The target is the tRNA threonylcarbamoyladenosine biosynthesis protein TsaE from Acholeplasmataceae.

Target sequence: MIKKTHHQSETIELGKWLGHKVKNQKAVILLEGDLGAGKTTFTKGIALGYGITRNISSPTFTIMKSYQVEEKQMHHLDLYRLDEHTEDYDLEEYIQEGDLVVIEWPNQAPQLIPLEYIKVKLTYLGDENREISITSVGKSYEKLGL

Starting minibinder sequence: MRFRRIYQIRELTIIAELDDDGELTINVPGEGLEFIYDAKDEEEGLRITAAQLREIARRVRAREAAQ

Backbone model:
Amino acid sequence: MIKKTHHQSETIELGKWLGHKVKNQKAVILLEGDLGAGKTTFTKGIALGYGITRNISSPTFTIMKSYQVEEKQMHHLDLYRLDEHTEDYDLEEYIQEGDLVVIEWPNQAPQLIPLEYIKVKLTYLGDENREISITSVGKSYEKLGL
Amino acid sequence: MRFRRIYQIRELTIIAELDDDGELTINVPGEGLEFIYDAKDEEEGLRITAAQLREIARRVRAREAAQ
Repeated sequence: MIKKTHHQSETIELGKWLGHKVKNQKAVILLEGDLGAGKTTFTKGIALGYGITRNISSPTFTIMKSYQVEEKQMHHLDLYRLDEHTEDYDLEEYIQEGDLVVIEWPNQAPQLIPLEYIKVKLTYLGDENREISITSVGKSYEKLGL
Repeated sequence: MRFRRIYQIRELTIIAELDDDGELTINVPGEGLEFIYDAKDEEEGLRITAAQLREIARRVRAREAAQ
């Protein structure tokens, strides 16, 4: 689907809707978009919809932040600072083991991306306006109606 | 802050902090990893920290064995 948002709060609400949608299954969500396109804002929404009420901050200087919610784990990864010479020792394992995995800048390390995922593309349209595209790859997500 | 503890596993420094609001953070700066939990008191925070340290040690040993 494709949605346009005109305020940060609308971007958060769309993320919340997606976080709620994936609450009962394993999910990997890839966030694509330039700096300032709203990836972390959308992730705050995802976390809220998934049941995490604490503040979410970008792991820009930390590769991964992991949040425990009840018996589940949400892994929030930011791959921006990875380069082609960086060893990614445990990251693949964390991506496989997390109940919800949200990856910013996934194209920085395509070898870490599983075969099935939900892709969110955020495009800056000026001011507070964004275009948000949500699609899925693989049959694991077919029943979500994305 | 209720506690701050620093641990070593091989070359990794691990910093566990429990604040007054009950947020436990376990930071592994050399690996770019941070784990965030809720803990109601110092005893629970230290118990969660010990479990996380065991998991980190397991992963480090597994990585060494694969090399």

All structures here are predicted, and every verdict on binding is computed from them rather than measured.

## Design 1: positions 31 and 35

Combining E31->A and F35->I in the binder appears to impair predicted binding severely. In the starting design, loop residue E31 lies near the like-charged target D90, while strand residue F35 rests against target M64, S66 and Y94. The variant cannot be placed reliably on the target. Losing the broad aromatic ring may cost more than removing a repulsion gains, but the effects cannot be separated. The starting sequence remains the working design.

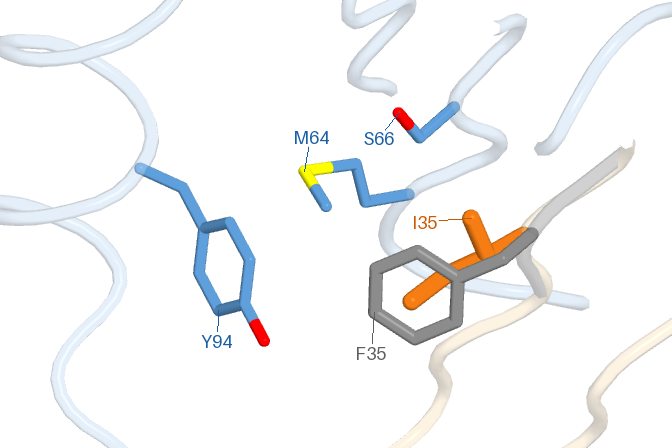
F35->I beside target M64, S66 and Y94, with the old side chain gray, the new one orange and target residues blue. Only one of the repeated predictions is pictured each time, with dashes for its possible hydrogen bonds; only those that persist from model to model count as bonds in the text.

## Design 2: positions 32 and 59

Owing to G32->A and R59->L, the modelled complex weakens greatly. Binder G32 makes backbone hydrogen bonds with target I63 and M64. From the binder's helix, R59 forms salt bridges with target E93 and E97 and leans on Y94. No dependable pose emerges for the variant, but leucine cannot form salt bridges, and even alanine's methyl group may disturb a backbone suited to glycine.

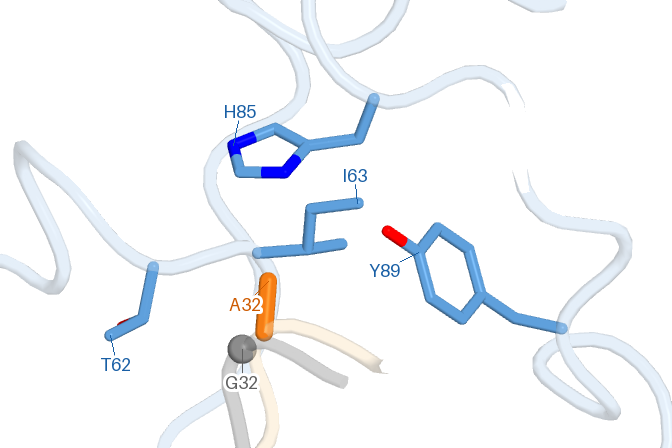
G32->A with target T62, I63, H85 and Y89.

## Design 3: positions 36 and 58

Consider I36->L with R58->P. Relative to the working design, predicted affinity is sharply lowered. Leucine keeps the isoleucine's packing against target R54, K65 and Y67 and its backbone bond to S66, but loses the one to Q68. Binder position 58 has no stable target contact before or after, and new hydrogen bonds form elsewhere, so contacts explain the drop poorly. Proline, which lacks a backbone NH, may destabilize the binder's helix.

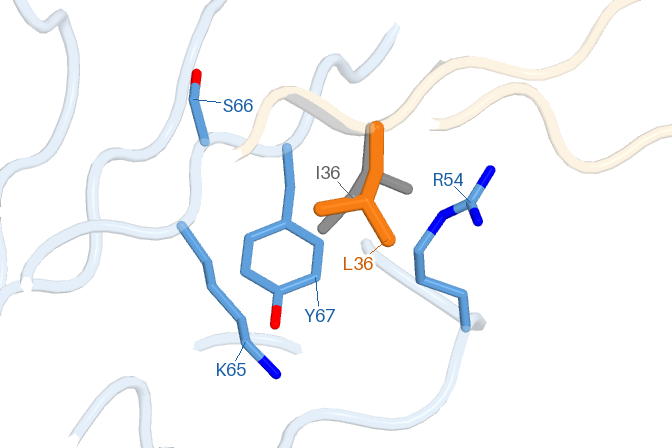
I36->L among target R54, K65, S66 and Y67.

## Design 4: positions 31 and 63

The way I see it, E31->W with R63->F is a large loss for predicted binding. Bulky aromatics replace both the glutamate near target D90 and the arginine lying against target Y89. This stretch of the target is rich in acids, so it plausibly prefers arginine's positive charge to phenylalanine. Without a trustworthy pose, the new contacts are unknown.

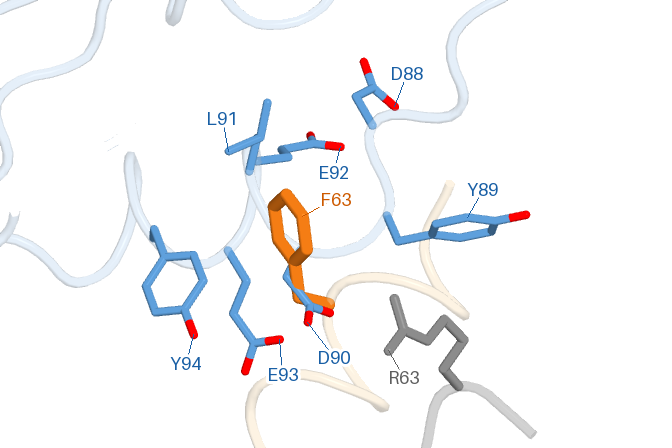
R63->F laid onto the earlier design's pose, beside target D88 through Y94.

## Design 5: positions 23 and 38

Pairing E23->D with D38->L appears to impair binding in the model. Binder E23 and D38 both form salt bridges with target R54. The shorter D23 hardly reaches that arginine, and L38 lies against it without offering a charge. A new hydrogen bond from the binder's Y37 backbone to R54 apparently does not make up for losing both bridges.

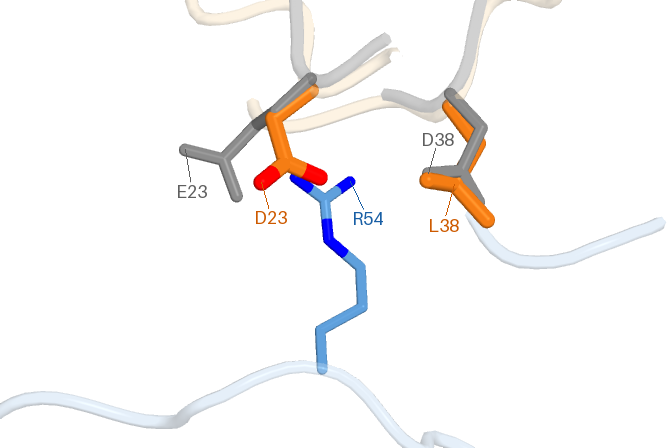
E23->D and D38->L around target R54.

## Design 6: positions 23 and 35

With E23->S and F35->L, the complex is predicted to weaken. Serine trades the salt bridge with target R54 for a hydrogen bond. Leucine only grazes target M64 and S66 and misses Y94, all of which the phenylalanine covers. Being hydrophobic may not be enough at binder position 35, though the serine could share the blame.

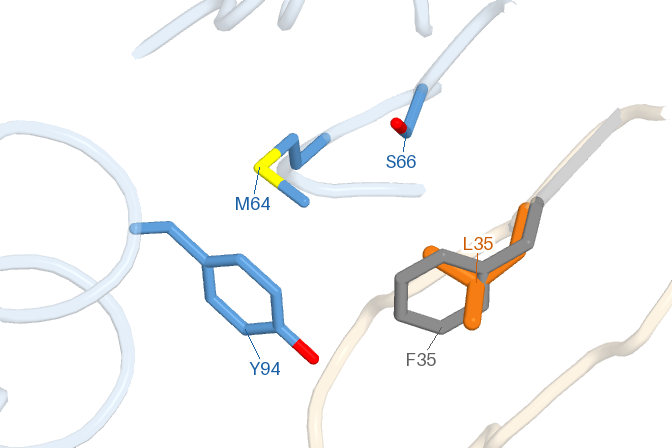
F35->L facing target M64, S66 and Y94.

## Design 7: positions 32 and 59

Take G32->Y with R59->Q. Computed affinity falls far below that of the working design. Tyrosine keeps the glycine's backbone bonds and adds packing against target T62, I63, H85 and Y89. Glutamine hydrogen-bonds to target Y94 but gives up the bridges to E93 and E97, and binder E55 now sits near the like-charged E93. Binder E23 and I36 also lose some packing. The added surface seems unable to offset these losses.

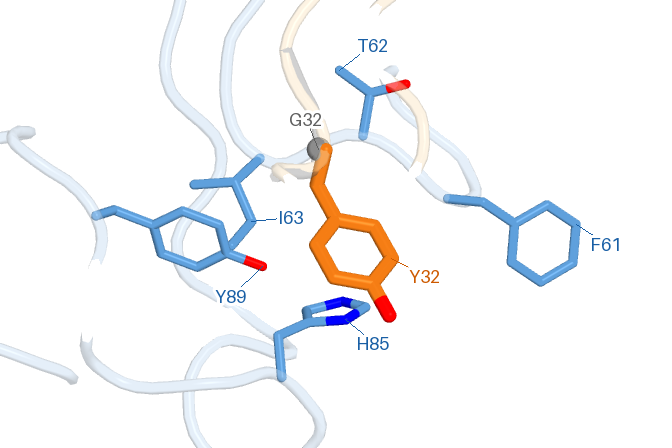
G32->Y with target F61, T62, I63, H85 and Y89.

## Design 8: positions 34 and 36

I read E34->T with I36->K as a heavy loss for modelled binding. Threonine preserves the glutamate's backbone bonds to target M64 and S66 and its contact with K65. Lysine also keeps its backbone bonds and touches target Y67, but loses the isoleucine's packing against R54 and K65. Both are positive, so adding a positive charge while removing a negative one probably suits them poorly.

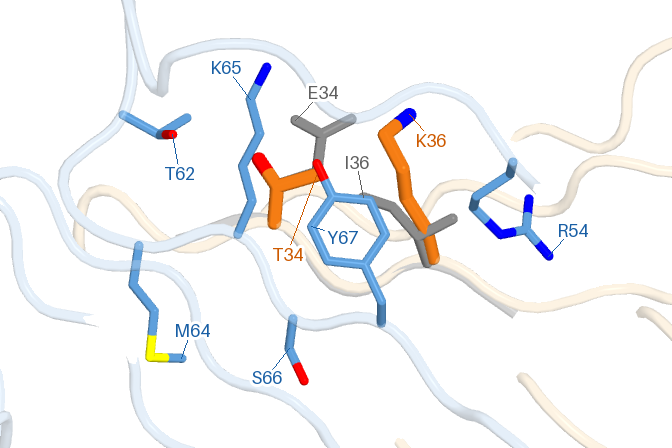
I36->K and E34->T opposite target R54, T62 and M64 through Y67.

## Design 9: positions 38 and 59

Together, D38->E and R59->V appear to impair predicted binding greatly. The longer acid at binder position 38 still bridges to target R54. Valine touches target D90, E93 and Y94, but cannot replace the arginine's bridges to E93 and E97. Suspicion therefore falls mainly on the valine, which offers a nonpolar surface to an acidic patch.

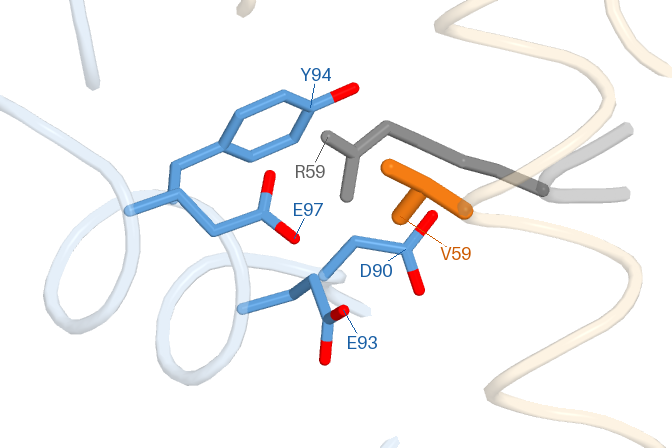
R59->V beside target D90, E93, Y94 and E97.

## Design 10: positions 35 and 38

Owing to F35->L and D38->H, the computed complex weakens markedly. Leucine again loses target Y94 and only brushes M64 and S66. Histidine gives up the salt bridge with target R54 and finds no lasting partner, while binder E23 stops packing against that arginine. Disturbing the hydrophobic patch and the charge pairing together may explain the size of the drop.

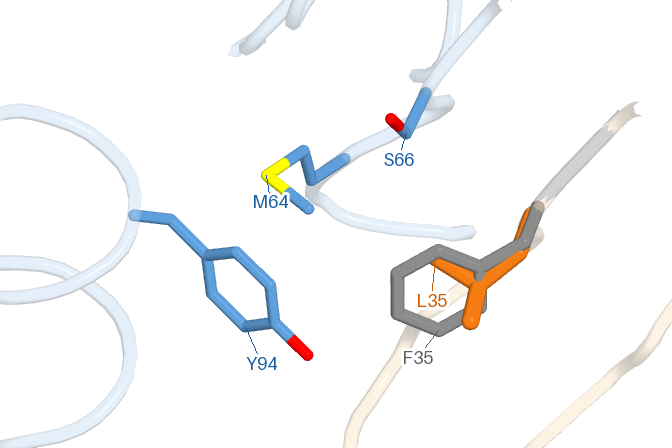
F35->L with target M64, S66 and Y94.

## Design 11: positions 31 and 33

Consider E31->D with L33->F. Expected affinity is much lower than the working design's, and the variant's placement is uncertain. Aspartate retains the negative charge that sits near target D90. Binder L33 fits against target M64 and Y94, where a rigid ring might crowd the neighboring backbone bonds. Even conservative-looking substitutions can upset a modelled interface.

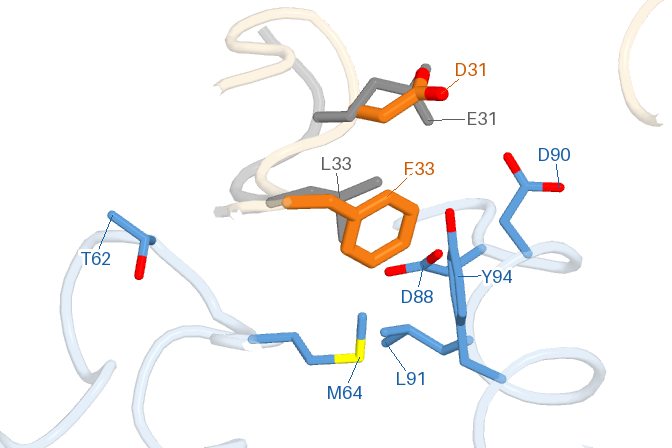
L33->F and E31->D near target T62, M64, D88, D90, L91 and Y94.

## Design 12: positions 23 and 31

As I see it, E23->T with E31->L is a gain for predicted binding. Threonine replaces the salt bridge to target R54 with a hydrogen bond, leaving binder D38 to supply the charge. Leucine only skims target I63 and Y89, so any benefit from it probably comes from removing the repulsion with D90. Binder R59 also gains a hydrogen bond to target Y94. Neither substitution is tested alone, and both enter the working design.

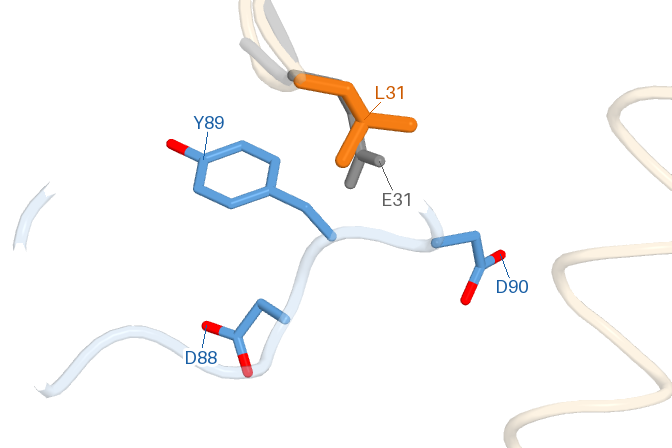
E31->L beside target D88, Y89 and D90.

## Design 13: positions 49 and 55

Adding T49->V and E55->D appears to improve modelled binding. Both lie in the binder's helix. E55 sits near the like-charged target E97, whereas the shorter aspartate drops that encounter and lightly touches target Y94, which may ease repulsion. Position 49 has no persistent target contact in either form, so contacts cannot explain any part it plays. Both substitutions are carried forward.

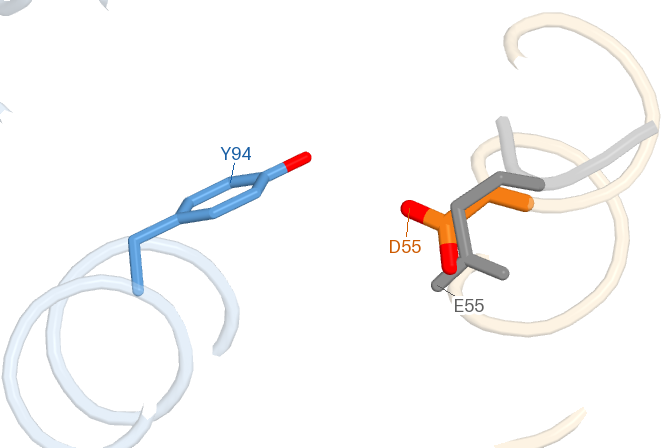
E55->D next to target Y94.

## Design 14: positions 34 and 37

With E34->K and Y37->T, the predicted complex weakens relative to the updated working design. Lysine keeps the backbone bonds to target M64 and S66 but puts a positive charge against K65. Threonine loses the tyrosine's packing against target Q68, although its backbone hydrogen-bonds to R54. Either the charge reversal or the lost ring could be responsible.

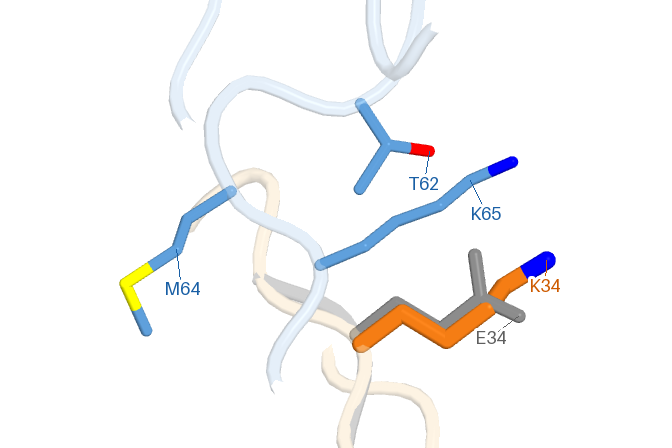
E34->K with target T62, M64 and K65.

## Design 15: positions 31 and 35

Take L31->F with F35->Q. Against the working design, computed affinity is greatly lowered. Binder position 31 merely exchanges faint contacts with target I63 and D90 for faint ones with Y89 and Y94. Glutamine abandons target M64 and Y94 and scarcely reaches S66, and binder G32 loses its backbone bond to target I63. Binder R58 gains a salt bridge with target E93, seemingly too little to replace the ring at 35.

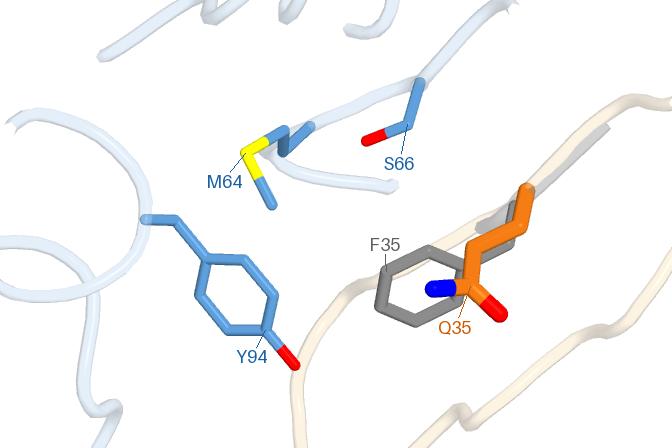
F35->Q opposite target M64, S66 and Y94.

## Design 16: positions 34 and 36

To my eye, E34->I with I36->E is a loss for predicted binding. The backbone bonds survive, I34 adds packing against target T62, and E36 forms salt bridges with target R54 and K65, though it no longer packs against R54. These contacts do not explain the result. Perhaps stripping water from a charge at binder position 36 costs more than the bridges return.

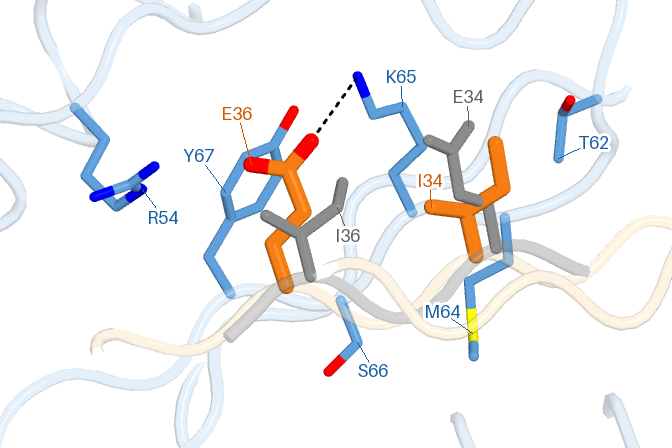
I36->E and E34->I beside target R54, T62 and M64 through Y67.

## Design 17: positions 34 and 37

Combining E34->D and Y37->L appears to impair computed binding. Aspartate keeps the backbone bonds to target M64 and S66 and the contact with K65, while leucine rests on target Q68 as tyrosine does. The unchanged partners offer no explanation, though the smaller side chains may fit less closely. Neither substitution is kept.

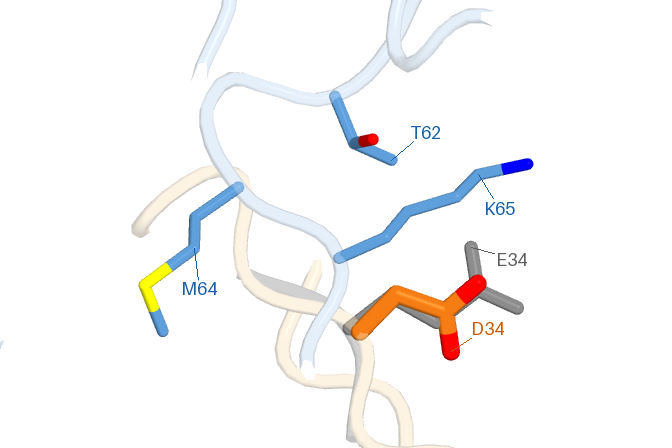
E34->D near target T62, M64 and K65.

## The resulting binder

Design 13 is the best overall, carrying E23->T, E31->L, T49->V and E55->D. It is predicted to bind far better than the starting design, with a confidently modelled interface.

Final sequence: MRFRRIYQIRELTIIAELDDDGTLTINVPGLGLEFIYDAKDEEEGLRIVAAQLRDIARRVRAREAAQ

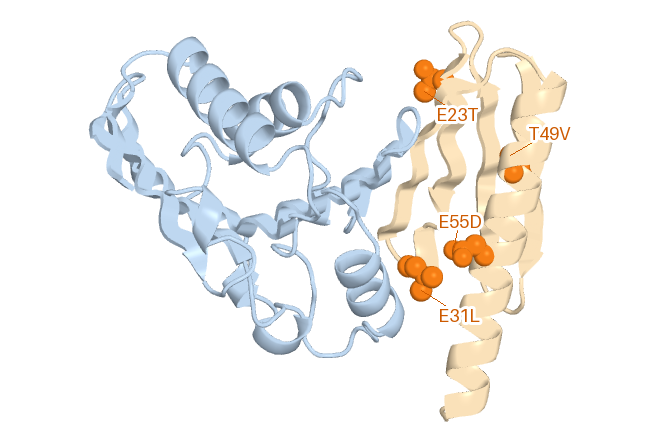
The final complex, with the target pale blue, the binder pale orange and side chains that differ from the start as orange spheres.

The predictions favor a binder strand whose positions 32, 34 and 36 pair through the backbone with target I63, M64, S66 and Q68. Along it, they prefer glycine at 32, leucine at 33 and phenylalanine at 35, the last two covering target M64 and Y94. They also favor glutamate at 34 beside target K65, isoleucine at 36 against R54, K65 and Y67, and tyrosine at 37 on Q68.

Around that strand, they favor complementary charges. Target R54 is served by an acid at binder position 38 and a hydrogen-bonding residue at 23. The target's acidic helix is met by binder R59, which bridges to E93 and E97, and binder R63, which lies on Y89 and bridges to D90.

Because the substitutions come in pairs, each single preference is an inference. On that footing, the predictions argue against acids reaching toward target D90 or E97, lysine facing target R54 or K65, proline within the binder's helix, and giving up the binder's ring at 35 or its arginine at 59.